# Editing an antibody Fv against a MEKHLA domain-containing protein

The surface covered by this antibody Fv centres on the end of a helix and the loop that follows it, where charged side chains lie beside leucine and tyrosines. It belongs to a MEKHLA domain-containing protein from a Flavobacteriales bacterium. All structures and binding effects described here are computed predictions, not experimental measurements.

Target sequence: MNKIEHIQNVLNSFEKLTGKALIYRKSPEEDFSQIENGKFVLVSHNGAEDPILNYGNQFALNLWEMNWSEFIKTPSRKTAESDLQSKRRKMLDTVLRQGYYDEYEGVRISSSGKRFKIKNAIIWNVNNEKGDYIGQAAYFNSLEYLT

Starting Fv: VH: QVQLQQSGPGLVKPSGTLSLTCAVSGASLEKGKVYSWVRQSPGRGLEWIGGIFNLTNTRYSPSLKSRVTMSVDQPKNQFSLHLTSVTAADTAVYYCARLDADSDYWGQGTLVTVSS VL: DIQLTQSPSSLSVSVGDRVTITCRASQANSKGLAWYQQKPGKAPKLLLYAADRLQSGVPSRFSGSGSGTDFTLTISSLQPEDFATYYCQHFYGLYFFGGGTKVEIK

Here is the predicted structure of the unmutated complex.
């Protein structure tokens, strides 16, 4: 995966769908650096029937307690506990139909079993520059660990 | 079972305001849904007017956005359409709808005639 | 604004026929497309969303395909209850409908 190109697709898709910019845009390399090192979560998964995580910024890798190699092999459903996976799937199907979904709250789980509630998240469909659907992305900067 | 029931006048004078209300039964107004209005002119296709996304985000068709407002009334479990400065071109059957991920619920339709 | 072009505008067909309806979007979004069925005097009914996902309770003779800008609704073997008008709908921040395809008895 070309990470710089992928982040361009993620950011361009966000702007087309919402009419807003997620970050102040500069060169592709500067945009990637802002995302990679941001004090927020940005994650994405591919467009497969059982989607696999394909990007997480440094903050996201730390939150889910995974390295890059482990992260990009993980089915995205595994970020939710088994009893919450169907609710998460229904939300993602809503995003497929509506383009994006804002003010989302949901419970996720790290690789070590730490539970946290994400708050004010936004999820959107990601298309490449040819308009092909390539997956979904999520952004949030607010969370609460659960005991 | 979720049901949508429309109400409002079927006759509106030119330059007046078209006002319709959609009452939802069988479920509360919920985040994660789109509460929409769609119209269909006689002998023509469907036209999406706008929707209330996630109870907080309102989006309107570009062709209508200067004349349209939509709102929710959570205590009454209703959502509403207001279209101002109507002309004969606004004569249509108006539908309300709730769009879910895997299903839609539609009102019965209301023919609104703009009579000059 | 997204323009949706459906073809054909009408079809004259018989029970048992394979029916194919196409929808072309002026802007690509291969997952932002839905198909609706509408019978006279009735509200539209969702058949497929996300281009190829069948809505619950819709018969398996309905299928959707396509990517980018070109999408197809197929009815594998037309039944008497399938005579209706079919609309595609595209989402790209807003919703847009195609012009419709009327499927009539031959």
């Amino acid at each position: 995966m070309n990470k710089i190109e992928h982040i361009q697709n993620v950011l361009n898709s966000f702007e087309k769908l919402t009419g807003k910019a997620l970050i102040y845009r500069k060169s592709p390399e500067e945009d990637f650096s802002q995302i990679e090192n941001g004090k927020f979560v940005l994650v994405s998964h591919n467009g497969a029937e059982d989607p696999i995580l394909n990007y997480g910024n440094q903050f996201a890798l730390n939150l889910w307690e995974m390295n890059w190699s482990e992260f990009i092999k993980t089915p995205s459903r595994k970020t939710a506990e088994s009893d919450l996976q169907s609710k998460r799937r229904k939300m993602l199907d809503t995003v497929l139909r509506q383009g994006y979904y804002d003010e989302y709250e949901g419970v996720r789980i790290s690789s070590s079993g730490k539970r946290f509630k994400i708050k004010n998240a936004i999820i959107w469909n990601v298309n490449n520059e040819k308009g092909d659907y390539i997956g979904q992305a999520a952004y949030f900067n607010s969370l609460e660990y659960l005991t | 079972q979720v049901q949508l029931q429309q109400s409002g006048p079927g006759l509106v004078k030119p330059s007046g305001t078209l006002s319709l209300t959609c009452a939802v039964s069988g479920a509360s107004l919920e985040k994660g849904k789109v509460y929409s209005w769609v119209r269909q002119s006689p002998g023509r296709g469907l036209e999406w007017i706008g929707g209330i996304f996630n109870l907080t985000n309102t989006r309107y068709s570009p062709s209508l956005k200067s004349r349209v407002t939509m709102s929710v009334d959570q205590p009454k479990n209703q959502f509403s359409l207001h279209l101002t400065s109507v002309t004969a071109a606004d004569t249509a059957v108006y539908y309300c709808a709730r769009l879910d991920a895997d299903s839609d619920y539609w009102g019965q339709g209301t023919l609104v005639t703009v009579s000059s | 604004d997204i323009q949706l072009t459906q073809s054909p505008s009408s079809l004259s067909v018989s029970v048992g026929d394979r029916v194919t309806i196409t929808c072309r979007a002026s802007q690509a979004n291969s997952k932002g497309l839905a198909w609706y069925q509408q019978k006279p005097g009735k509200a539209p009914k969702l058949l497929l969303y996300a281009a190829d996902r069948l809505q619950s309770g819709v018969p398996s003779r309905f299928s959707g395909s396509g990517s980018g800008t070109d999408f197809t609704l197929t009815i594998s073997s037309l039944q008497p209850e399938d005579f209706a008008t079919y609309y595609c709908q595209h989402f790209y921040g807003l919703y847009f409908f195609g012009g419709g395809t009327k499927v009539e008895i031959k």

The prefixes H: and L: mark the binder's heavy and light chains, and unprefixed residues belong to the target. Numbering is sequential along each chain. Each mutant is made from, and compared with, the best design so far, called the template.

## 1. H:A101Y

H:A101 in CDR-H3 rests against D93 and T94 on the target helix. After its replacement by tyrosine, the binder is predicted to hold the target far more loosely than the template does.

The mutant cannot be placed reliably on the target, so its contacts are unknown. A space that suits a methyl group probably cannot take a phenol ring. The starting Fv remains the template.

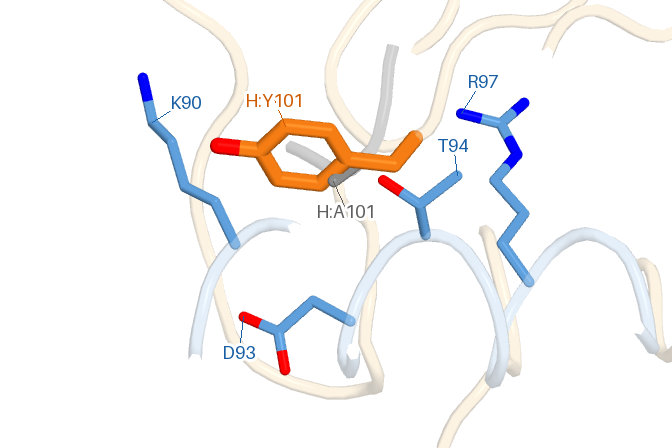
H:A101Y near K90, D93, T94 and R97, with the old side chain gray, the new one orange and target residues blue. Only one of the repeated predictions is pictured each time, with dashes for its possible hydrogen bonds; the description keeps to bonds found in a majority of the models.

## 2. H:G32H

H:G32 in CDR-H1, whose backbone hydrogen-bonds to Y101, becomes histidine. The prediction classifies this mutant as affinity-enhancing.

The imidazole lies against Y101 and hydrogen-bonds to the backbone and side chain of D102. Nearby, H:K31 gains a salt bridge to D102, and H:N57 bonds to the L17 backbone. H:N54 shifts its packing from Y101 to Y100 and releases the D102 backbone, while H:R59 stops packing against Y100. Histidine probably helps by offering a flat face and polar nitrogens to a loop that is both aromatic and acidic. H:G32H is carried forward.

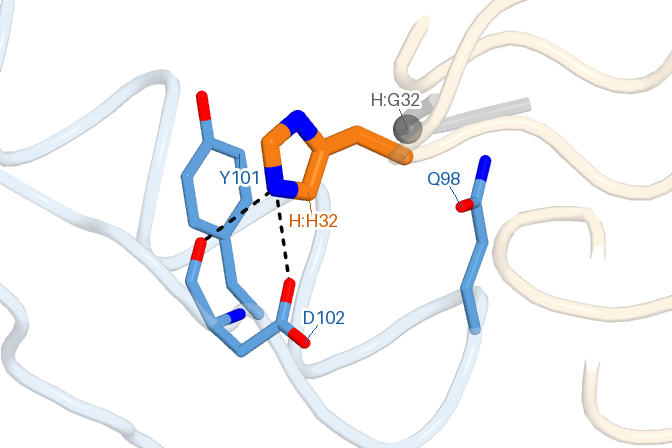
H:G32H with Q98, Y101 and D102, the earlier binder superimposed on the mutant's pose.

## 3. L:F91T

L:F91 in CDR-L3 covers R97, Q98 and G99, where the helix ends. Evaluated with threonine here, the Fv is predicted to bind more weakly than the template.

Threonine touches R97 and hydrogen-bonds to its backbone, but no longer covers Q98 or G99. Other light-chain contacts rearrange, including a new bond from L:Y49 to D93. These polar gains apparently cannot replace the ring's broad surface, and phenylalanine stays.

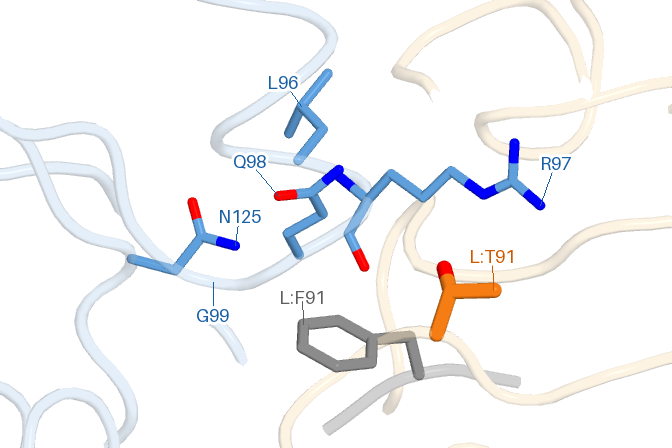
L:F91T with L96, R97, Q98, G99 and N125.

## 4. L:F91Y

This edit adds a hydroxyl to the same ring over R97, Q98 and G99. The L:F91Y mutant is expected to bind about as avidly as the template.

Tyrosine packs against L96 and R97. Elsewhere, H:R59 gains a hydrogen bond to the Q98 backbone, while H:L99 loses its bond to Q98 and L:K31 leaves L96. A ring of similar size seems to allow an even exchange of contacts. The template is unchanged.

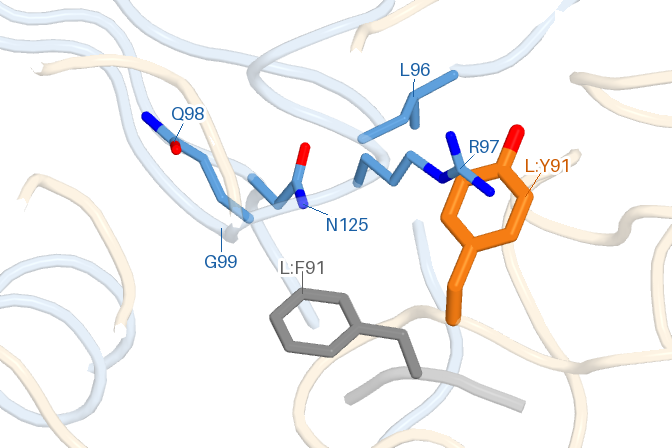
L:F91Y with L96, R97, Q98, G99 and N125.

## 5. L:S30F

L:S30 in CDR-L1, which only grazes Y133, becomes phenylalanine. The predicted effect on binding is neutral.

The new ring packs against Y133, and H:L99 gains contact with R97. Possibly the ring stays too exposed at the rim of the site for its packing to count for much. The edit is not kept.

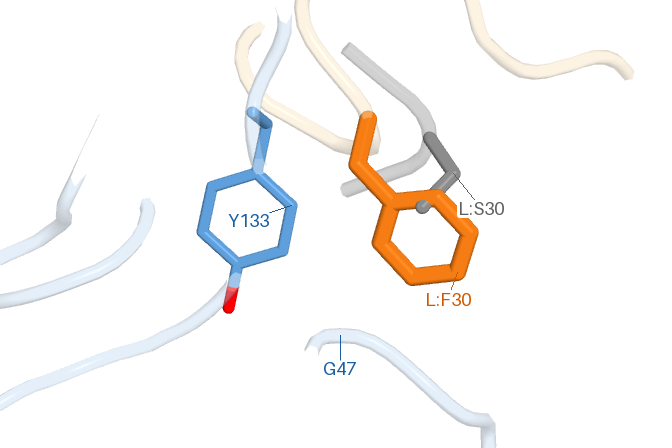
L:S30F with G47 and Y133.

## 6. L:R53G

L:R53 in CDR-L2 forms a salt bridge with D93 but also lies near the positive R89. For glycine at this position, the model reports impaired binding.

Glycine makes no lasting contact with the target. The edit removes an attraction and a repulsion together, and the result suggests that the attraction matters more, although added loop flexibility could contribute. Arginine stays.

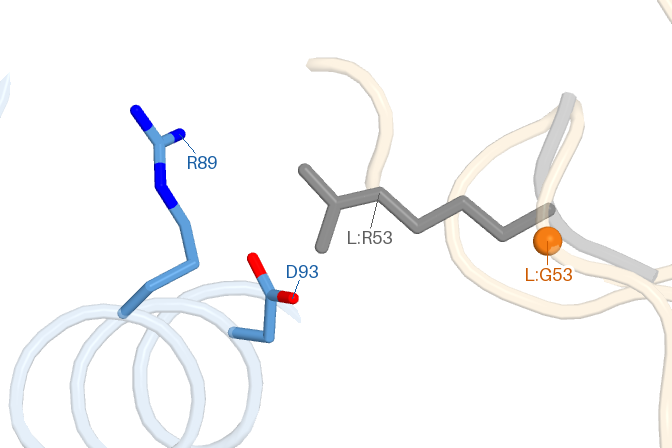
L:R53G with R89 and D93.

## 7. H:H32Y

H:H32 packs against Y101 and hydrogen-bonds to D102. With tyrosine in its place, the binder is predicted to grip the target far more loosely than the template does.

No dependable bound arrangement emerges. Tyrosine is longer than histidine and carries its polar group at the tip, so it may crowd the loop while missing the bonds to D102. The template keeps histidine.

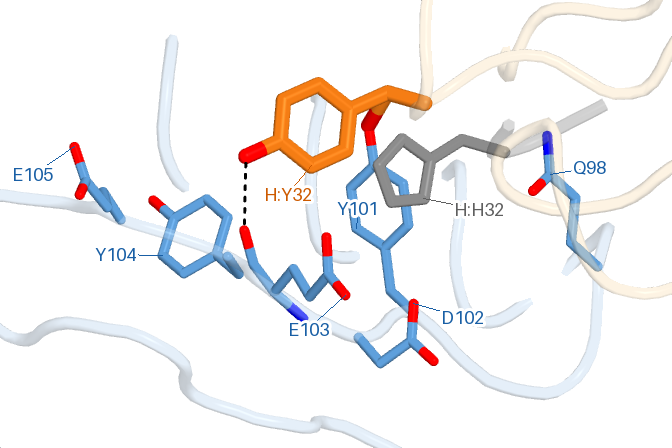
H:H32Y with Q98, Y101, D102, E103, Y104 and E105.

## 8. H:H32F

Phenylalanine now replaces the same histidine beside Y101 and D102. The computed classification is strongly affinity-reducing.

Again the bound position is uncertain. Because phenylalanine has no hydroxyl, that group alone is unlikely to explain the tyrosine result. Taken with glycine, these variants suggest a site that tolerates being empty, rewards a compact polar ring and rejects larger ones. Histidine is retained.

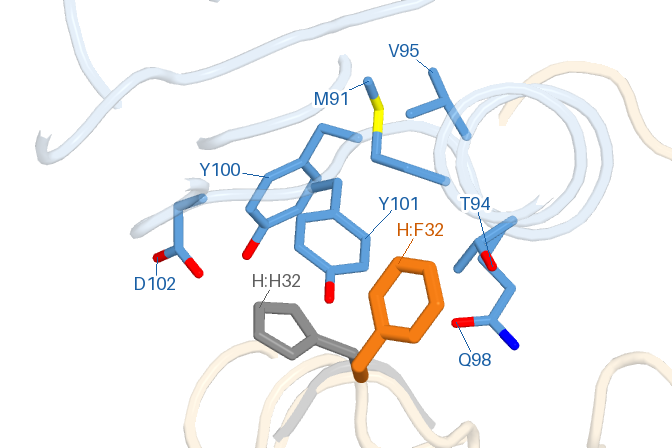
H:H32F laid onto the template's pose, with target residues including T94, Q98, Y100, Y101 and D102.

## 9. L:G93D

L:G93 in CDR-L3 makes only glancing contact with L17. Evaluated with aspartate here, the Fv is predicted to bind more strongly than the template.

L:D93 packs against the target's K16 and forms a salt bridge with it, with no other contacts gained or lost. The likely benefit is a complementary charge added without disturbing the rest of the interface. L:G93D joins H:G32H in the template.

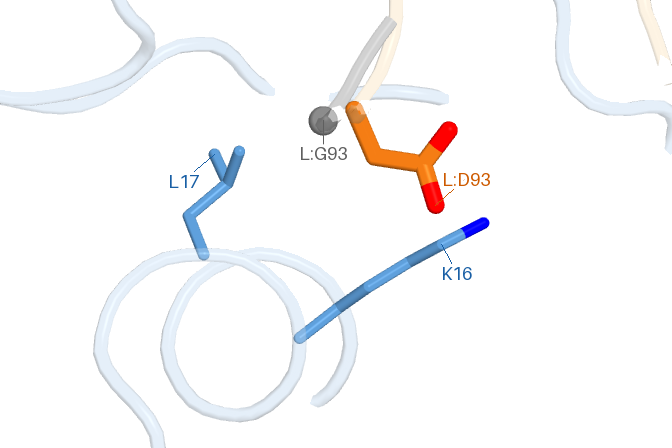
L:G93D with K16 and L17.

## 10. L:F91W

Tryptophan replaces the phenylalanine spanning R97, Q98 and G99. According to the prediction, this mutant should bind less avidly than the template.

Of those residues, the indole packs only against R97. H:R59 gains a bond to the Q98 backbone, but H:L99 loses its bond to Q98 and L:D93 its packing against K16. With threonine apparently too small and tyrosine tolerated, a single six-membered ring seems to fit best. The edit is dropped.

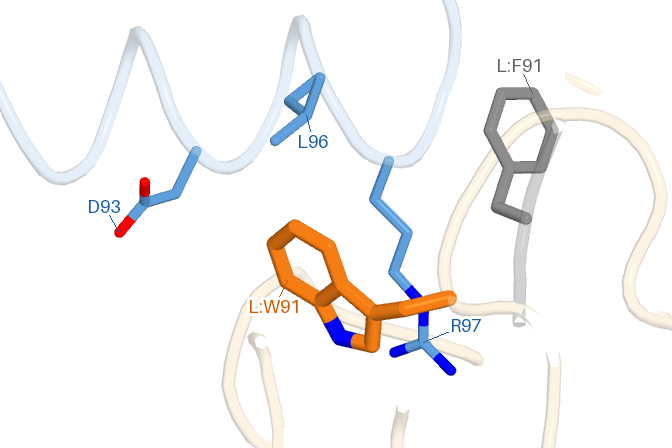
L:F91W with target residues D93, L96 and R97, the template superimposed on the mutant's pose.

## 11. L:Y95P

L:Y95 in CDR-L3, which hydrogen-bonds to the R97 backbone, becomes proline. The modelled effect on binding is negative.

Proline has no persistent target contact. L:F91 also loses Q98 and G99, and H:R59 loses its bond to the L17 backbone, although L:Q27 gains one to the K130 backbone. Both the missing tyrosine bond and a loop reshaped by proline could be responsible. Tyrosine stays.

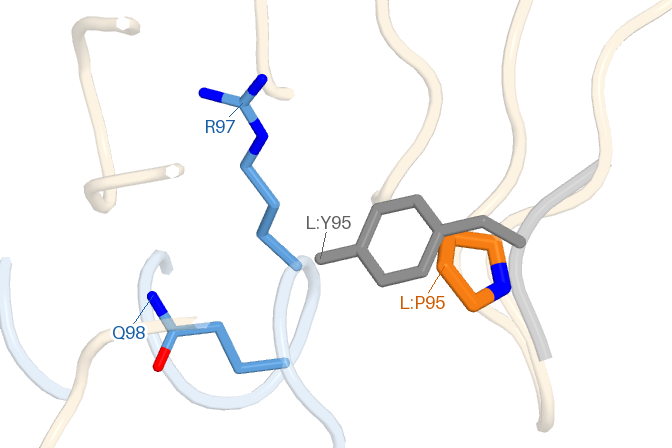
L:Y95P with R97 and Q98.

## 12. H:N57K

H:N57 in CDR-H2 hydrogen-bonds to the backbone of L17. When it becomes lysine, the model indicates impaired binding.

Lysine lies against T18 and gives up that bond. New contacts from L:Q27 to K130 and from L:K31 to E49 do not make up the difference. The short amide probably meets the target backbone more precisely than a long, flexible amine can, and the template keeps it.

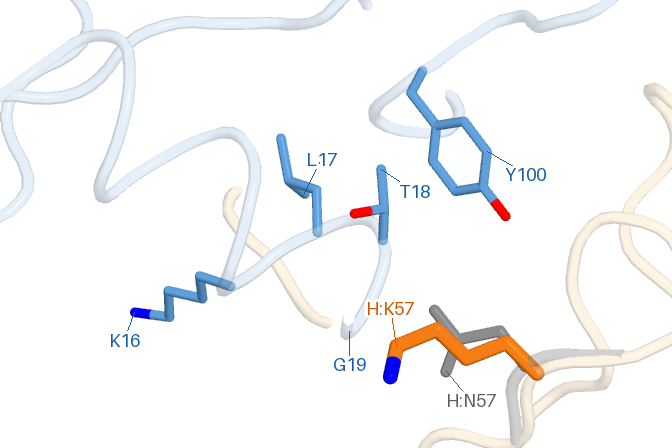
H:N57K with K16, L17, T18, G19 and Y100.

## 13. L:A34F

L:A34, at the end of CDR-L1, has no consistent contact with the target. After an edit to phenylalanine, the binder is predicted to hold on about as tightly as the template does.

The ring reaches R97, and neighbouring binder residues gain contacts with L96, Q98 and N125. However, the backbone bond from H:L99 to Q98 disappears, so gains and losses may cancel. The edit is not carried forward.

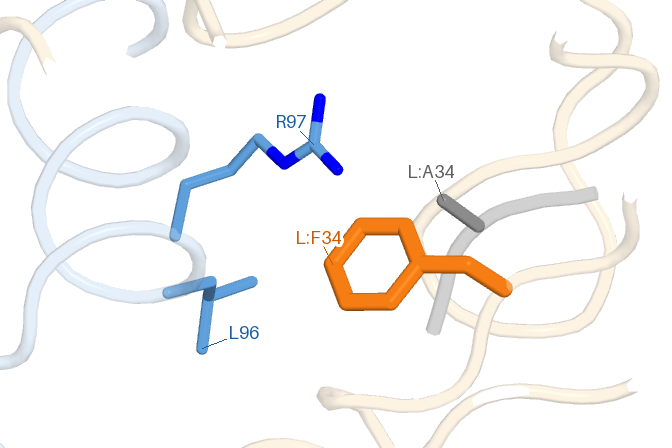
L:A34F with L96 and R97.

## 14. L:Y95F

This edit keeps the ring of L:Y95, the tyrosine bonded to the R97 backbone, and removes its hydroxyl. The predicted classification is affinity-reducing.

Phenylalanine merely brushes R97, and other contacts are unchanged. This is a cleaner comparison than proline, and it points to the hydroxyl's hydrogen bond as the feature that both replacements lack. Tyrosine is retained.

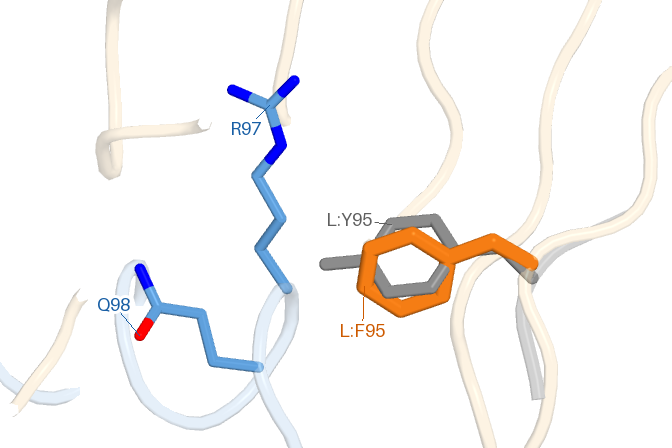
L:Y95F with R97 and Q98.

## 15. H:L99G

H:L99 in CDR-H3 hydrogen-bonds through its backbone to Q98. Evaluated with glycine here, the Fv is computed to bind far more weakly than the template.

Glycine scarcely reaches R97 and Q98, the bond is lost, and L:F91 comes away from Q98 and G99. Other mutants lose this bond with little predicted cost, so it is unlikely to explain the whole drop. The leucine side chain probably braces CDR-H3 and the adjoining light-chain loop. Leucine stays.

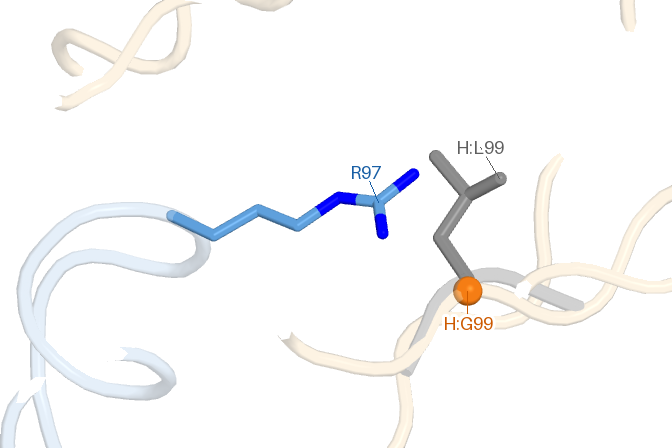
H:L99G with R97.

## 16. L:A34L

Leucine replaces L:A34, which makes no lasting contact with the target. This mutant is expected to bind much as the template does.

Like phenylalanine at this position, leucine packs against R97 while H:L99 loses its bond to Q98. Added bulk here, aromatic or aliphatic, appears to trade one interaction for another. The template keeps alanine.

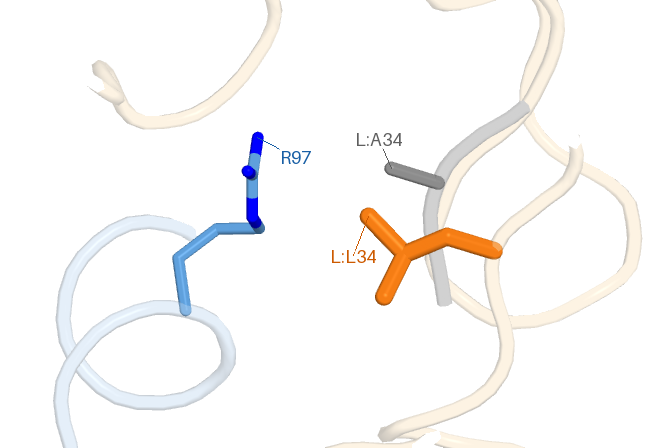
L:A34L with R97.

## The resulting design

The best design carries H:G32H and L:G93D. It is predicted to bind far better than the starting Fv, and its interface is modelled with confidence.

Final Fv: VH: QVQLQQSGPGLVKPSGTLSLTCAVSGASLEKHKVYSWVRQSPGRGLEWIGGIFNLTNTRYSPSLKSRVTMSVDQPKNQFSLHLTSVTAADTAVYYCARLDADSDYWGQGTLVTVSS VL: DIQLTQSPSSLSVSVGDRVTITCRASQANSKGLAWYQQKPGKAPKLLLYAADRLQSGVPSRFSGSGSGTDFTLTISSLQPEDFATYYCQHFYDLYFFGGGTKVEIK

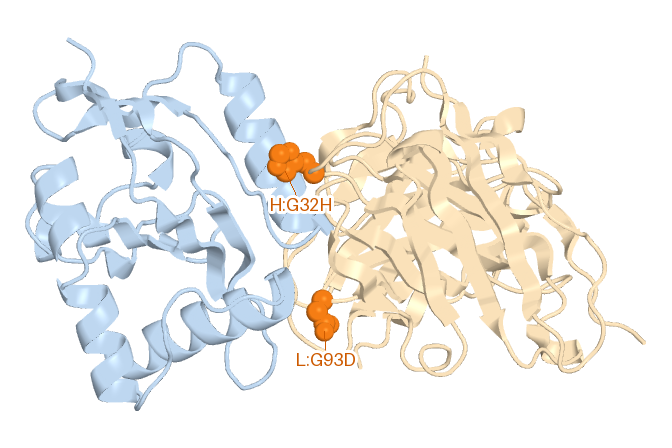
The final complex, with the target pale blue, the binder pale orange and the side chains from H:G32H and L:G93D as orange spheres.

## What this target wants from a binder

The predictions favor a close fit around the target helix from D93 to the turn at G99. That means a small side chain at H:101, leucine at H:99, phenylalanine or tyrosine at L:91, and a tyrosine at L:95 whose hydroxyl reaches the R97 backbone.

Around this centre, they favor specific polar partners: histidine at H:32 for Y101 and D102, aspartate at L:93 for K16, arginine at L:53 for the target's D93, and asparagine at H:57 for the L17 backbone.

They argue most strongly against tyrosine at H:101, six-membered rings at H:32 and glycine at H:99, and they also disfavor a much smaller or larger side chain at L:91. Extra hydrophobic bulk at L:30 or L:34 adds contact without improving predicted binding.